Researcher: The target is a bacterial Rrf2 family transcriptional regulator.

Target sequence: MKISAQEEYGLRILIRIAGCKSATGMSIPQLSEAEGLSQTYVAKLTRLMRIEGFINSTPGNKGGYVLARPAETIVINQVLKALGGTMFDKEFCGFHAGNMNLCTHSVDCSARSLWQLIQYTLDQMLDKVTLHDLVNTEKESGKILASKFFI

Starting minibinder: SIAAEIAKLFTLEQVEEAFDYFKKDYDYAEKMRKELKAQGDKNYGFYLLFEIISLILVMRKEELIREKNN

Here is the predicted structure of the unmutated complex.
Amino acid sequence: MKISAQEEYGLRILIRIAGCKSATGMSIPQLSEAEGLSQTYVAKLTRLMRIEGFINSTPGNKGGYVLARPAETIVINQVLKALGGTMFDKEFCGFHAGNMNLCTHSVDCSARSLWQLIQYTLDQMLDKVTLHDLVNTEKESGKILASKFFI
Amino acid sequence: SIAAEIAKLFTLEQVEEAFDYFKKDYDYAEKMRKELKAQGDKNYGFYLLFEIISLILVMRKEELIREKNN
């Protein structure tokens, strides 16, 4: 998987919001300072995550962003897809006229076969990981992830 | 396990190619996780996922080498 800056920093911002105990959440200036990112870039990332239903703004002049739903219901693969998409996304395979499943192009290419295996692997892993799994302490996150994948 | 089911999809050549594909991501993720942990920052859990991918590939490579030698 090739992690883009948008995917990496978008997820880091989301984790910070999830870990924030304030009822008003975190503001764009607070997130900008915490990550060393411009407020314009943070505004882009928060807007995208709000449109996708991961965060909500809080009202008031001290308002910020909070999770739109519990962290255990926010699947990491969905967040990454909203921020950057997949390498061989379904839109590429679904663009062919008159044909619902034209991934036959990918069957004829060994390099494409490796990319499909990598993408399948990432999907199988990332569909099992929630934001809750990533917000905990290192020991707890490591135990949760190890249990999910190795037991 | 999920790791075992994923691992057996890879041939030895595919494991080696996947290592090459992820090499810079693994090195970056390891560095970031250790730095953030040392600073007490909670934002390192994401980087653990790259280490899990690396571990799955290592386990599969060792399994395939064992099978080749038997």

Modeller: Every structure and outcome here is computed, with no lab measurement behind it.

Researcher: Is a design with L9F, D25E and Y47F likely to gain or lose affinity?

Modeller: Likely to lose a great deal. Binder L9 rested against target L117 and Y120, D25 grazed the target's N-terminus, and Y47 hydrogen-bonded to target E8 and R12. Phenylalanine cannot make those bonds, but the mutant has no reliable placement, so the cause is unclear.

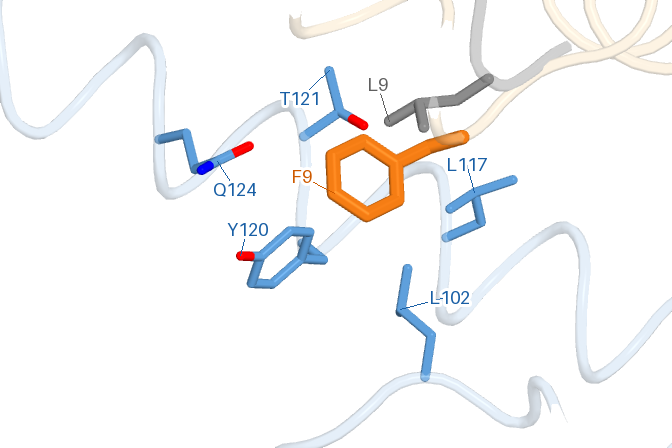
L9F near target L117 and Y120, with the old side chain gray, the new one orange and target residues blue. Only one of the repeated predictions is pictured each time, with dashes for its possible hydrogen bonds; the text counts only contacts that most of the models share.

Researcher: Would ordering K37R with F46M give me a better binder?

Modeller: No, a predicted equivalent. Arginine keeps the positive charge and the salt bridge to target E138. In the binder's third helix, flexible M46 trades target I3 for E8, R12 and I15 while retaining L11. The starting design remains the running best.

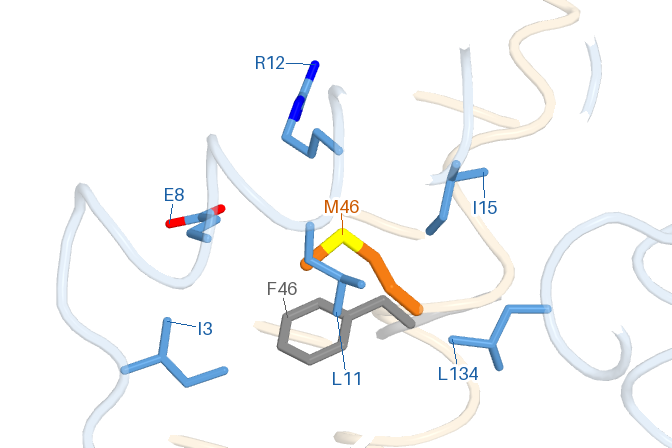
F46M among target I3, E8, L11, R12 and I15.

Researcher: Are L9T, F50M and I52N likely to strengthen binding?

Modeller: No, they probably weaken it greatly. Binder T9 loses target L117 and Y120, and M50 keeps target I3 but not M1. Where I52 met target M125, L145, F149 and F150, polar N52 reaches only F149. The binder shifts, and lost hydrophobic contact is a plausible cause.

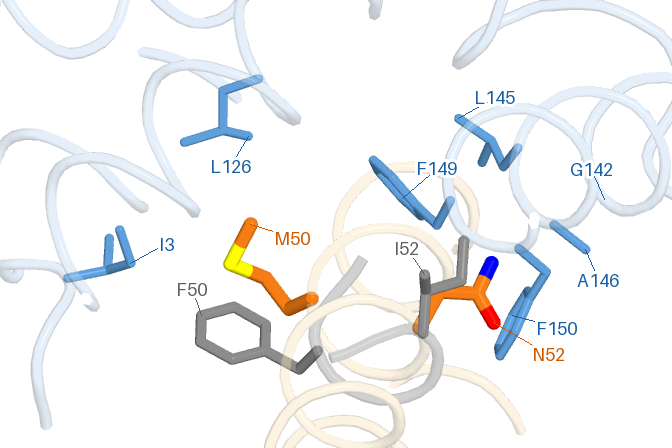
I52N and F50M with target I3, L145, F149 and F150.

Researcher: Would swapping the running best for A3V with Y28R improve our hit?

Modeller: No, a predicted setback. Binder V3 keeps its backbone hydrogen bond to target F149 and adds packing there, while R28 turns a hydrogen bond to target E8 into a salt bridge. Both look reasonable, but binder I2 loses its backbone bond to F149, and Y21 and F22 lose target I118 and L122, respectively, which may outweigh the gains.

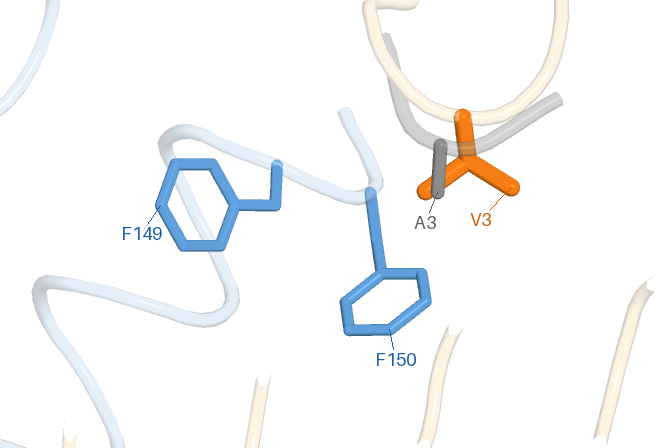
A3V beside target F149 and F150.

Researcher: Should Y21W with Y28K gain or lose affinity?

Modeller: The prediction is a large loss. In the binder's second helix, Y21 hydrogen-bonded to target M1's backbone and nestled against M87, W115 and I118, while Y28 bonded to target E8. Both hydroxyls go, and tryptophan may be too bulky, but no trustworthy complex emerges to check against.

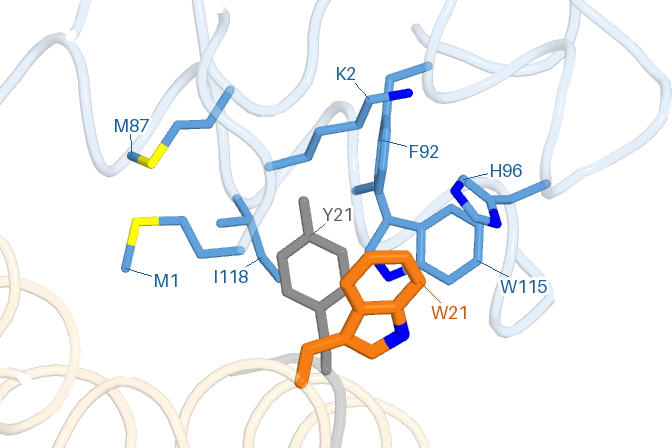
Y21W near target M1, M87, W115 and I118.

Researcher: Would ordering F10Y, D41E and L57F get me a better binder?

Modeller: Yes, by prediction, and this becomes the running best. Binder loop residue F10 touched only target L117. Y10 also reaches L114 and hydrogen-bonds to T121 and L117's backbone. E41 preserves the salt bridge to target R16, and F57 brushes target T121 where leucine had no steady contact. The new hydroxyl may help, though it isn't tested alone.

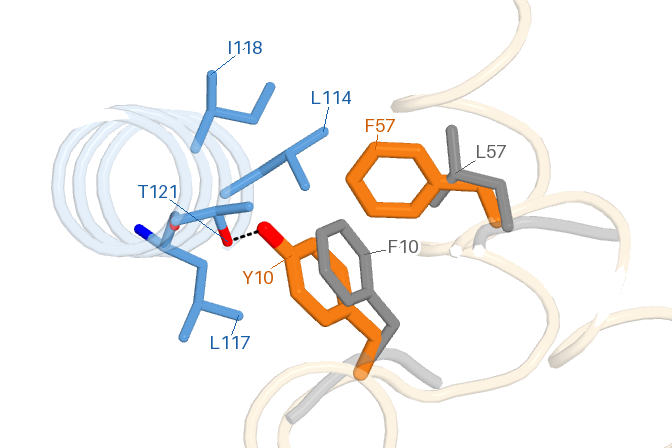
F10Y and L57F with target L114, L117, I118 and T121.

Researcher: Are I2R, D25H and L36F likely to strengthen binding?

Modeller: No, they probably weaken it sharply. Binder R2 exchanges packing against target K128 for a hydrogen bond to Q124. H25 adds target K2 to its M1 contact, and F36 still meets target R12. Contacts explain little here, though the added positive charge near target K128 might be unfavorable.

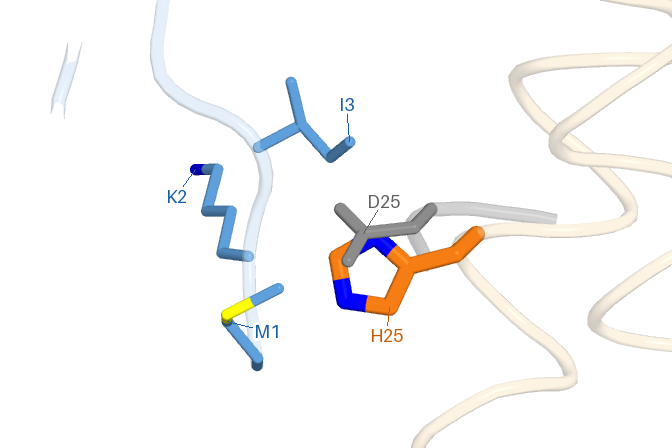
D25H beside target M1, K2 and I3.

Researcher: Would switching to Q14E with Y47F improve our hit?

Modeller: No, it's expected to set us back. Binder E14 still touches target L114, now putting a charge beside a hydrophobic side chain. F47 stays against target R12 but gives up the hydrogen bonds to E8 and R12. Either mutation could be responsible.

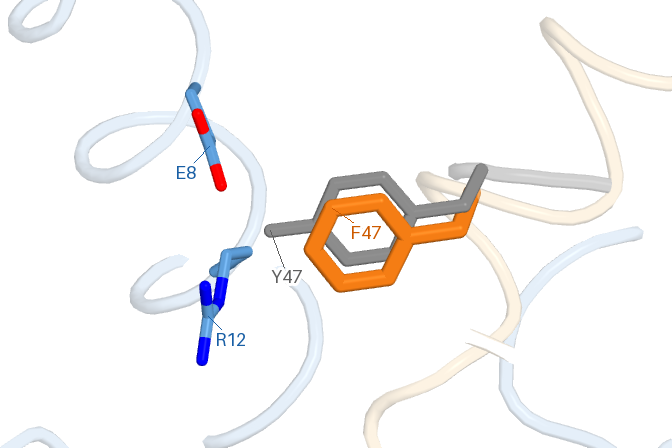
Y47F with target E8 and R12.

Researcher: Do Y21N, M32H and Y47W look set to gain or lose affinity?

Modeller: Likely to lose it. Small, polar N21 drops the tyrosine's contact with target I118, and H32 loses a faint touch on target E8 and R12. W47 leans on E8 without either hydrogen bond. Binder L49 and I53 also shed hydrophobic contacts, suggesting a looser fit.

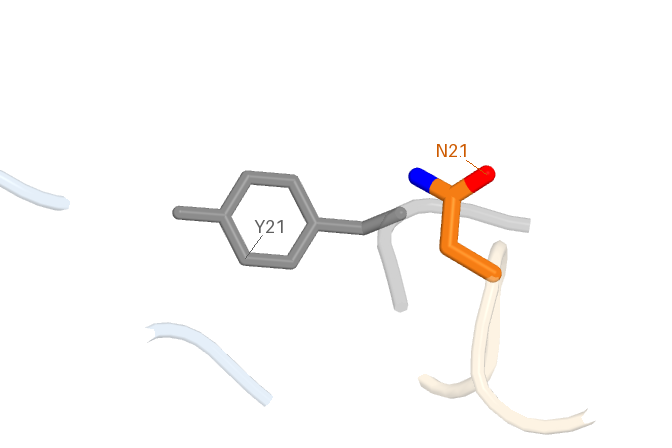
Y21N, with the earlier binder overlaid on the new pose and no target residue close enough to draw.

Researcher: Would I get a better binder by ordering D25E, I52T and K61M?

Modeller: Yes, a predicted improvement and the new running best. Binder E25 lets go of target M1, T52 keeps target F149 but loses L145 and F150, and M61 newly grazes target L114. Those contacts hardly explain a gain. However, the binder shifts, bringing A18 and F22 onto target W115 and I53 onto F149, perhaps a better seating overall.

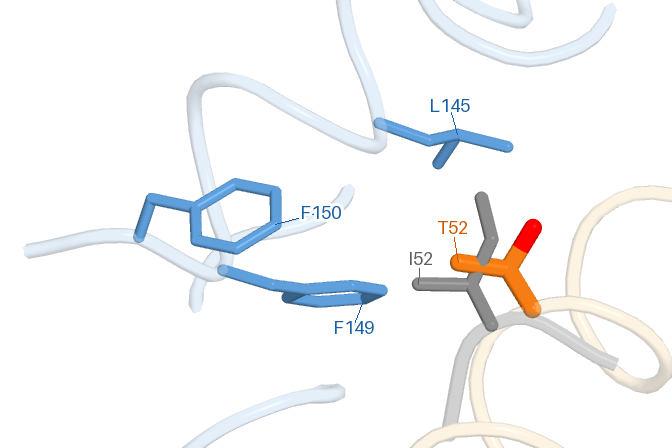
I52T near target L145, F149 and F150.

Researcher: Are Y10H, K37Q and F50Q likely to strengthen binding?

Modeller: No, probably neutral, so the running best stays. Binder H10 keeps target L114, trades L117 for S113 and hydrogen-bonds to S110's backbone. Uncharged Q37 loses the salt bridge to target E138, and Q50 loses target L80 and scarcely reaches I3. Those contacts may be dispensable, or offset by gains such as binder I6 meeting target L117.

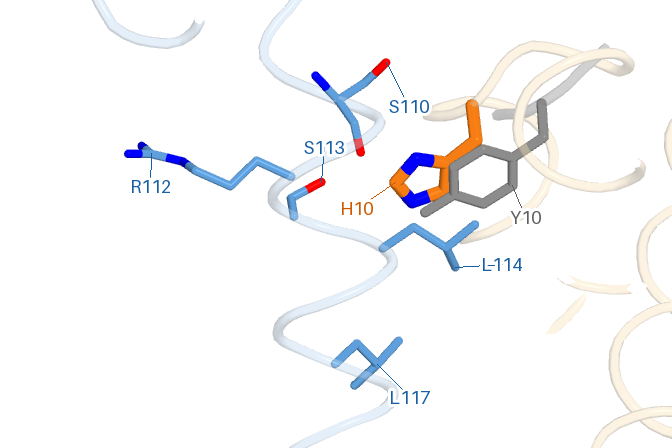
Y10H among target S110, S113, L114 and L117.

Researcher: Would moving to A18L, F22Y and L36I improve our hit?

Modeller: No, the prediction is a major setback. Binder L18 extends from target W115 to L114 and I118. Y22 keeps I118 and bonds to target M1's backbone but loses W115, while I36 skims target R12 as before. Despite the added contacts, extra bulk and a hydroxyl may fit this hydrophobic patch poorly.

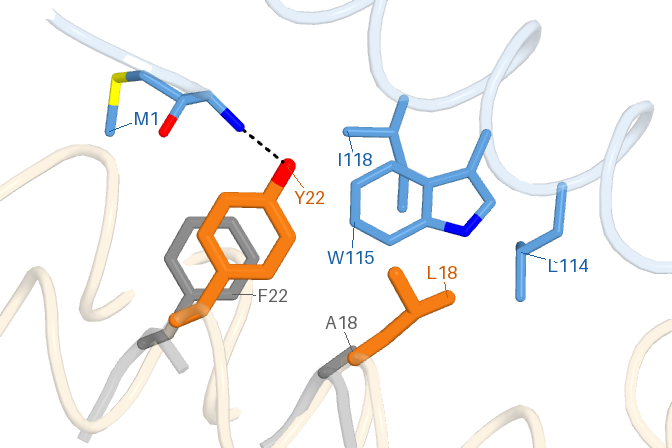
F22Y and A18L with target M1, L114, W115 and I118.

Researcher: Will L36M, Y44H and F50V likely gain or lose affinity?

Modeller: Likely neither, and the running best is unchanged. Binder M36 still only skims target R12. H44 stays against target E138 and adds a hydrogen bond to its backbone. Smaller V50 keeps target I3 without L80, again suggesting that position 50 can do without a ring.

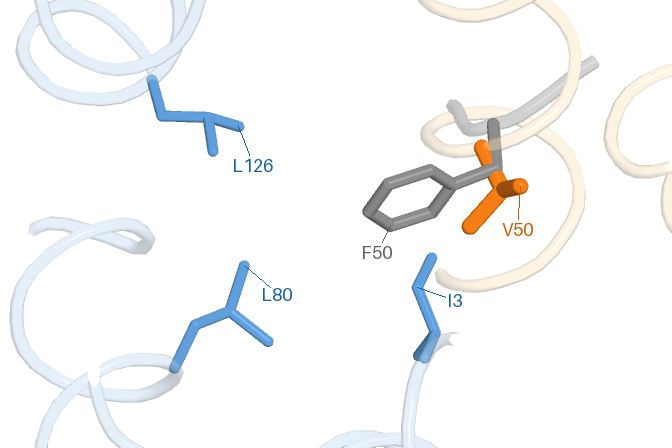
F50V near target I3 and L80.

Researcher: Would ordering L49V with I53W give me a better binder?

Modeller: No, a worse one is predicted. Binder L49 reached target L126, V129, L134, L145 and F149, whereas shorter valine retains only L134 and L145. W53 keeps target L122 and L126 but exchanges M125 and F149 for I3 and M87. This hydrophobic surface seems to prefer the original shapes.

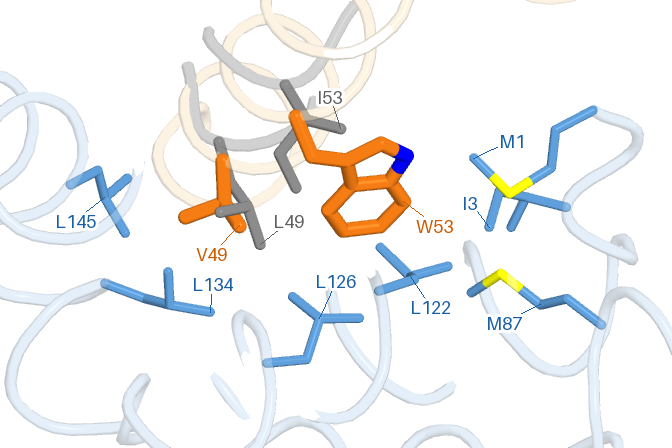
I53W and L49V with target I3, M87, L122, L126, L134 and L145.

Researcher: Is Y47F with I56Y likely to strengthen binding?

Modeller: Yes, likely, making it the running best. Binder F47 again loses its hydrogen bonds while staying against target R12. Y56 keeps target M125 and trades F149 for T121 and F150, a span that suits a broad ring. Since Y47F also appeared in losing designs, I56Y is the more tempting explanation, but the binder around it has changed too.

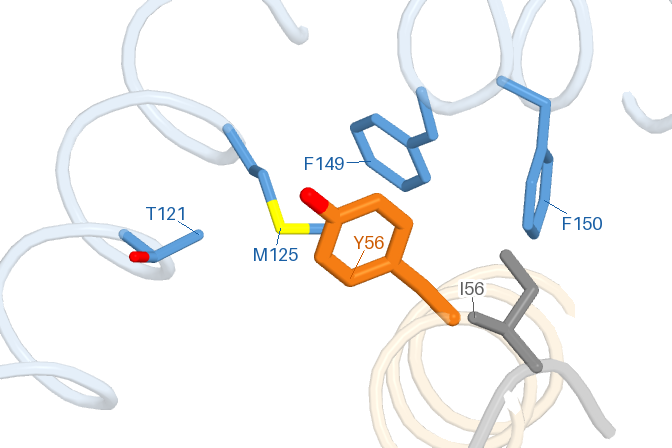
I56Y among target T121, M125, F149 and F150.

Researcher: Would swapping the running best for Y10F, E25Y and F57N improve our hit?

Modeller: No, a large predicted setback. Binder F10 adds target A111 and L117 to S113 and L114, and Y25 moves from target M1 to I3. F57 had settled against target I118, T121, L122 and M125, but small, polar N57 only brushes I118. Uncovering that patch plausibly costs the most.

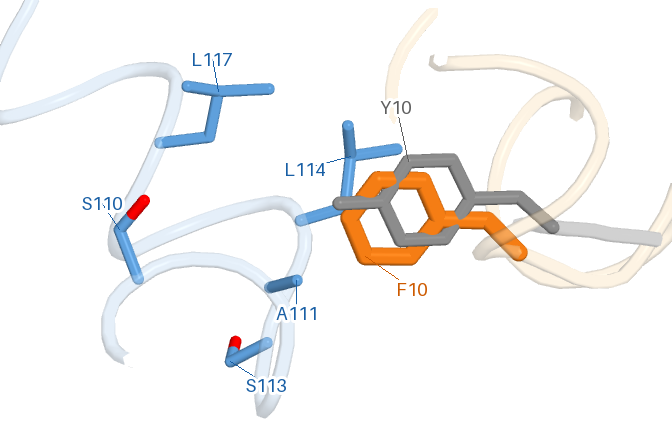
Y10F with target A111, S113, L114 and L117.

Researcher: Which design is best overall?

Modeller: The one carrying F10Y, D25E, D41E, Y47F, I52T, I56Y, L57F and K61M. It is predicted to bind far better than the start, with a confidently modelled interface.

Final sequence: SIAAEIAKLYTLEQVEEAFDYFKKEYDYAEKMRKELKAQGEKNYGFFLLFETISLYFVMRMEELIREKNN

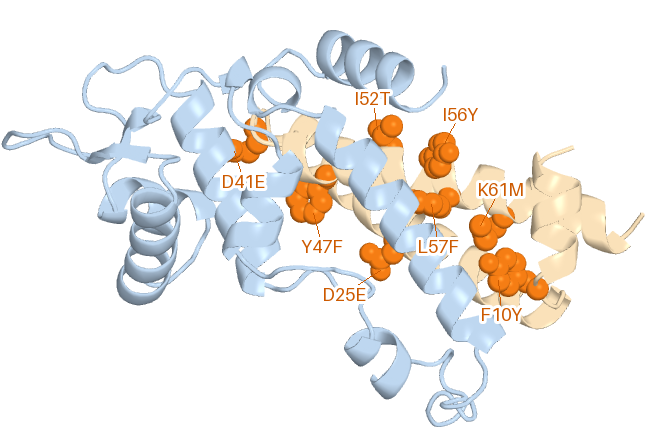
The final complex, with the target pale blue, the binder pale orange and side chains changed from the start as orange spheres.

Researcher: What does this target want from a binder?

Modeller: The predictions favor broad hydrophobic coverage from the binder's third helix: leucine at 49 and isoleucine at 53 against target L126 and F149, and aromatics at 56 and 57 across target I118, T121, M125 and F150. On the second helix, they favor small A18 with aromatic Y21 and F22 around target W115.

In the binder's loops, the best design has Y10 beside target L114, an acid at 41 for target R16, and N43 bonding to target E35. Binder R33 and K37 pair with target E138, although K37 seems replaceable, and positions 44, 46 and 50 tolerate some variation.

The predictions argue against shrinking 49 or enlarging 53, adding bulk at 18 and 22, replacing Y21 with tryptophan or asparagine, and putting asparagine at 52 or 57. These mutations all came in combinations, so each individual preference is an inference.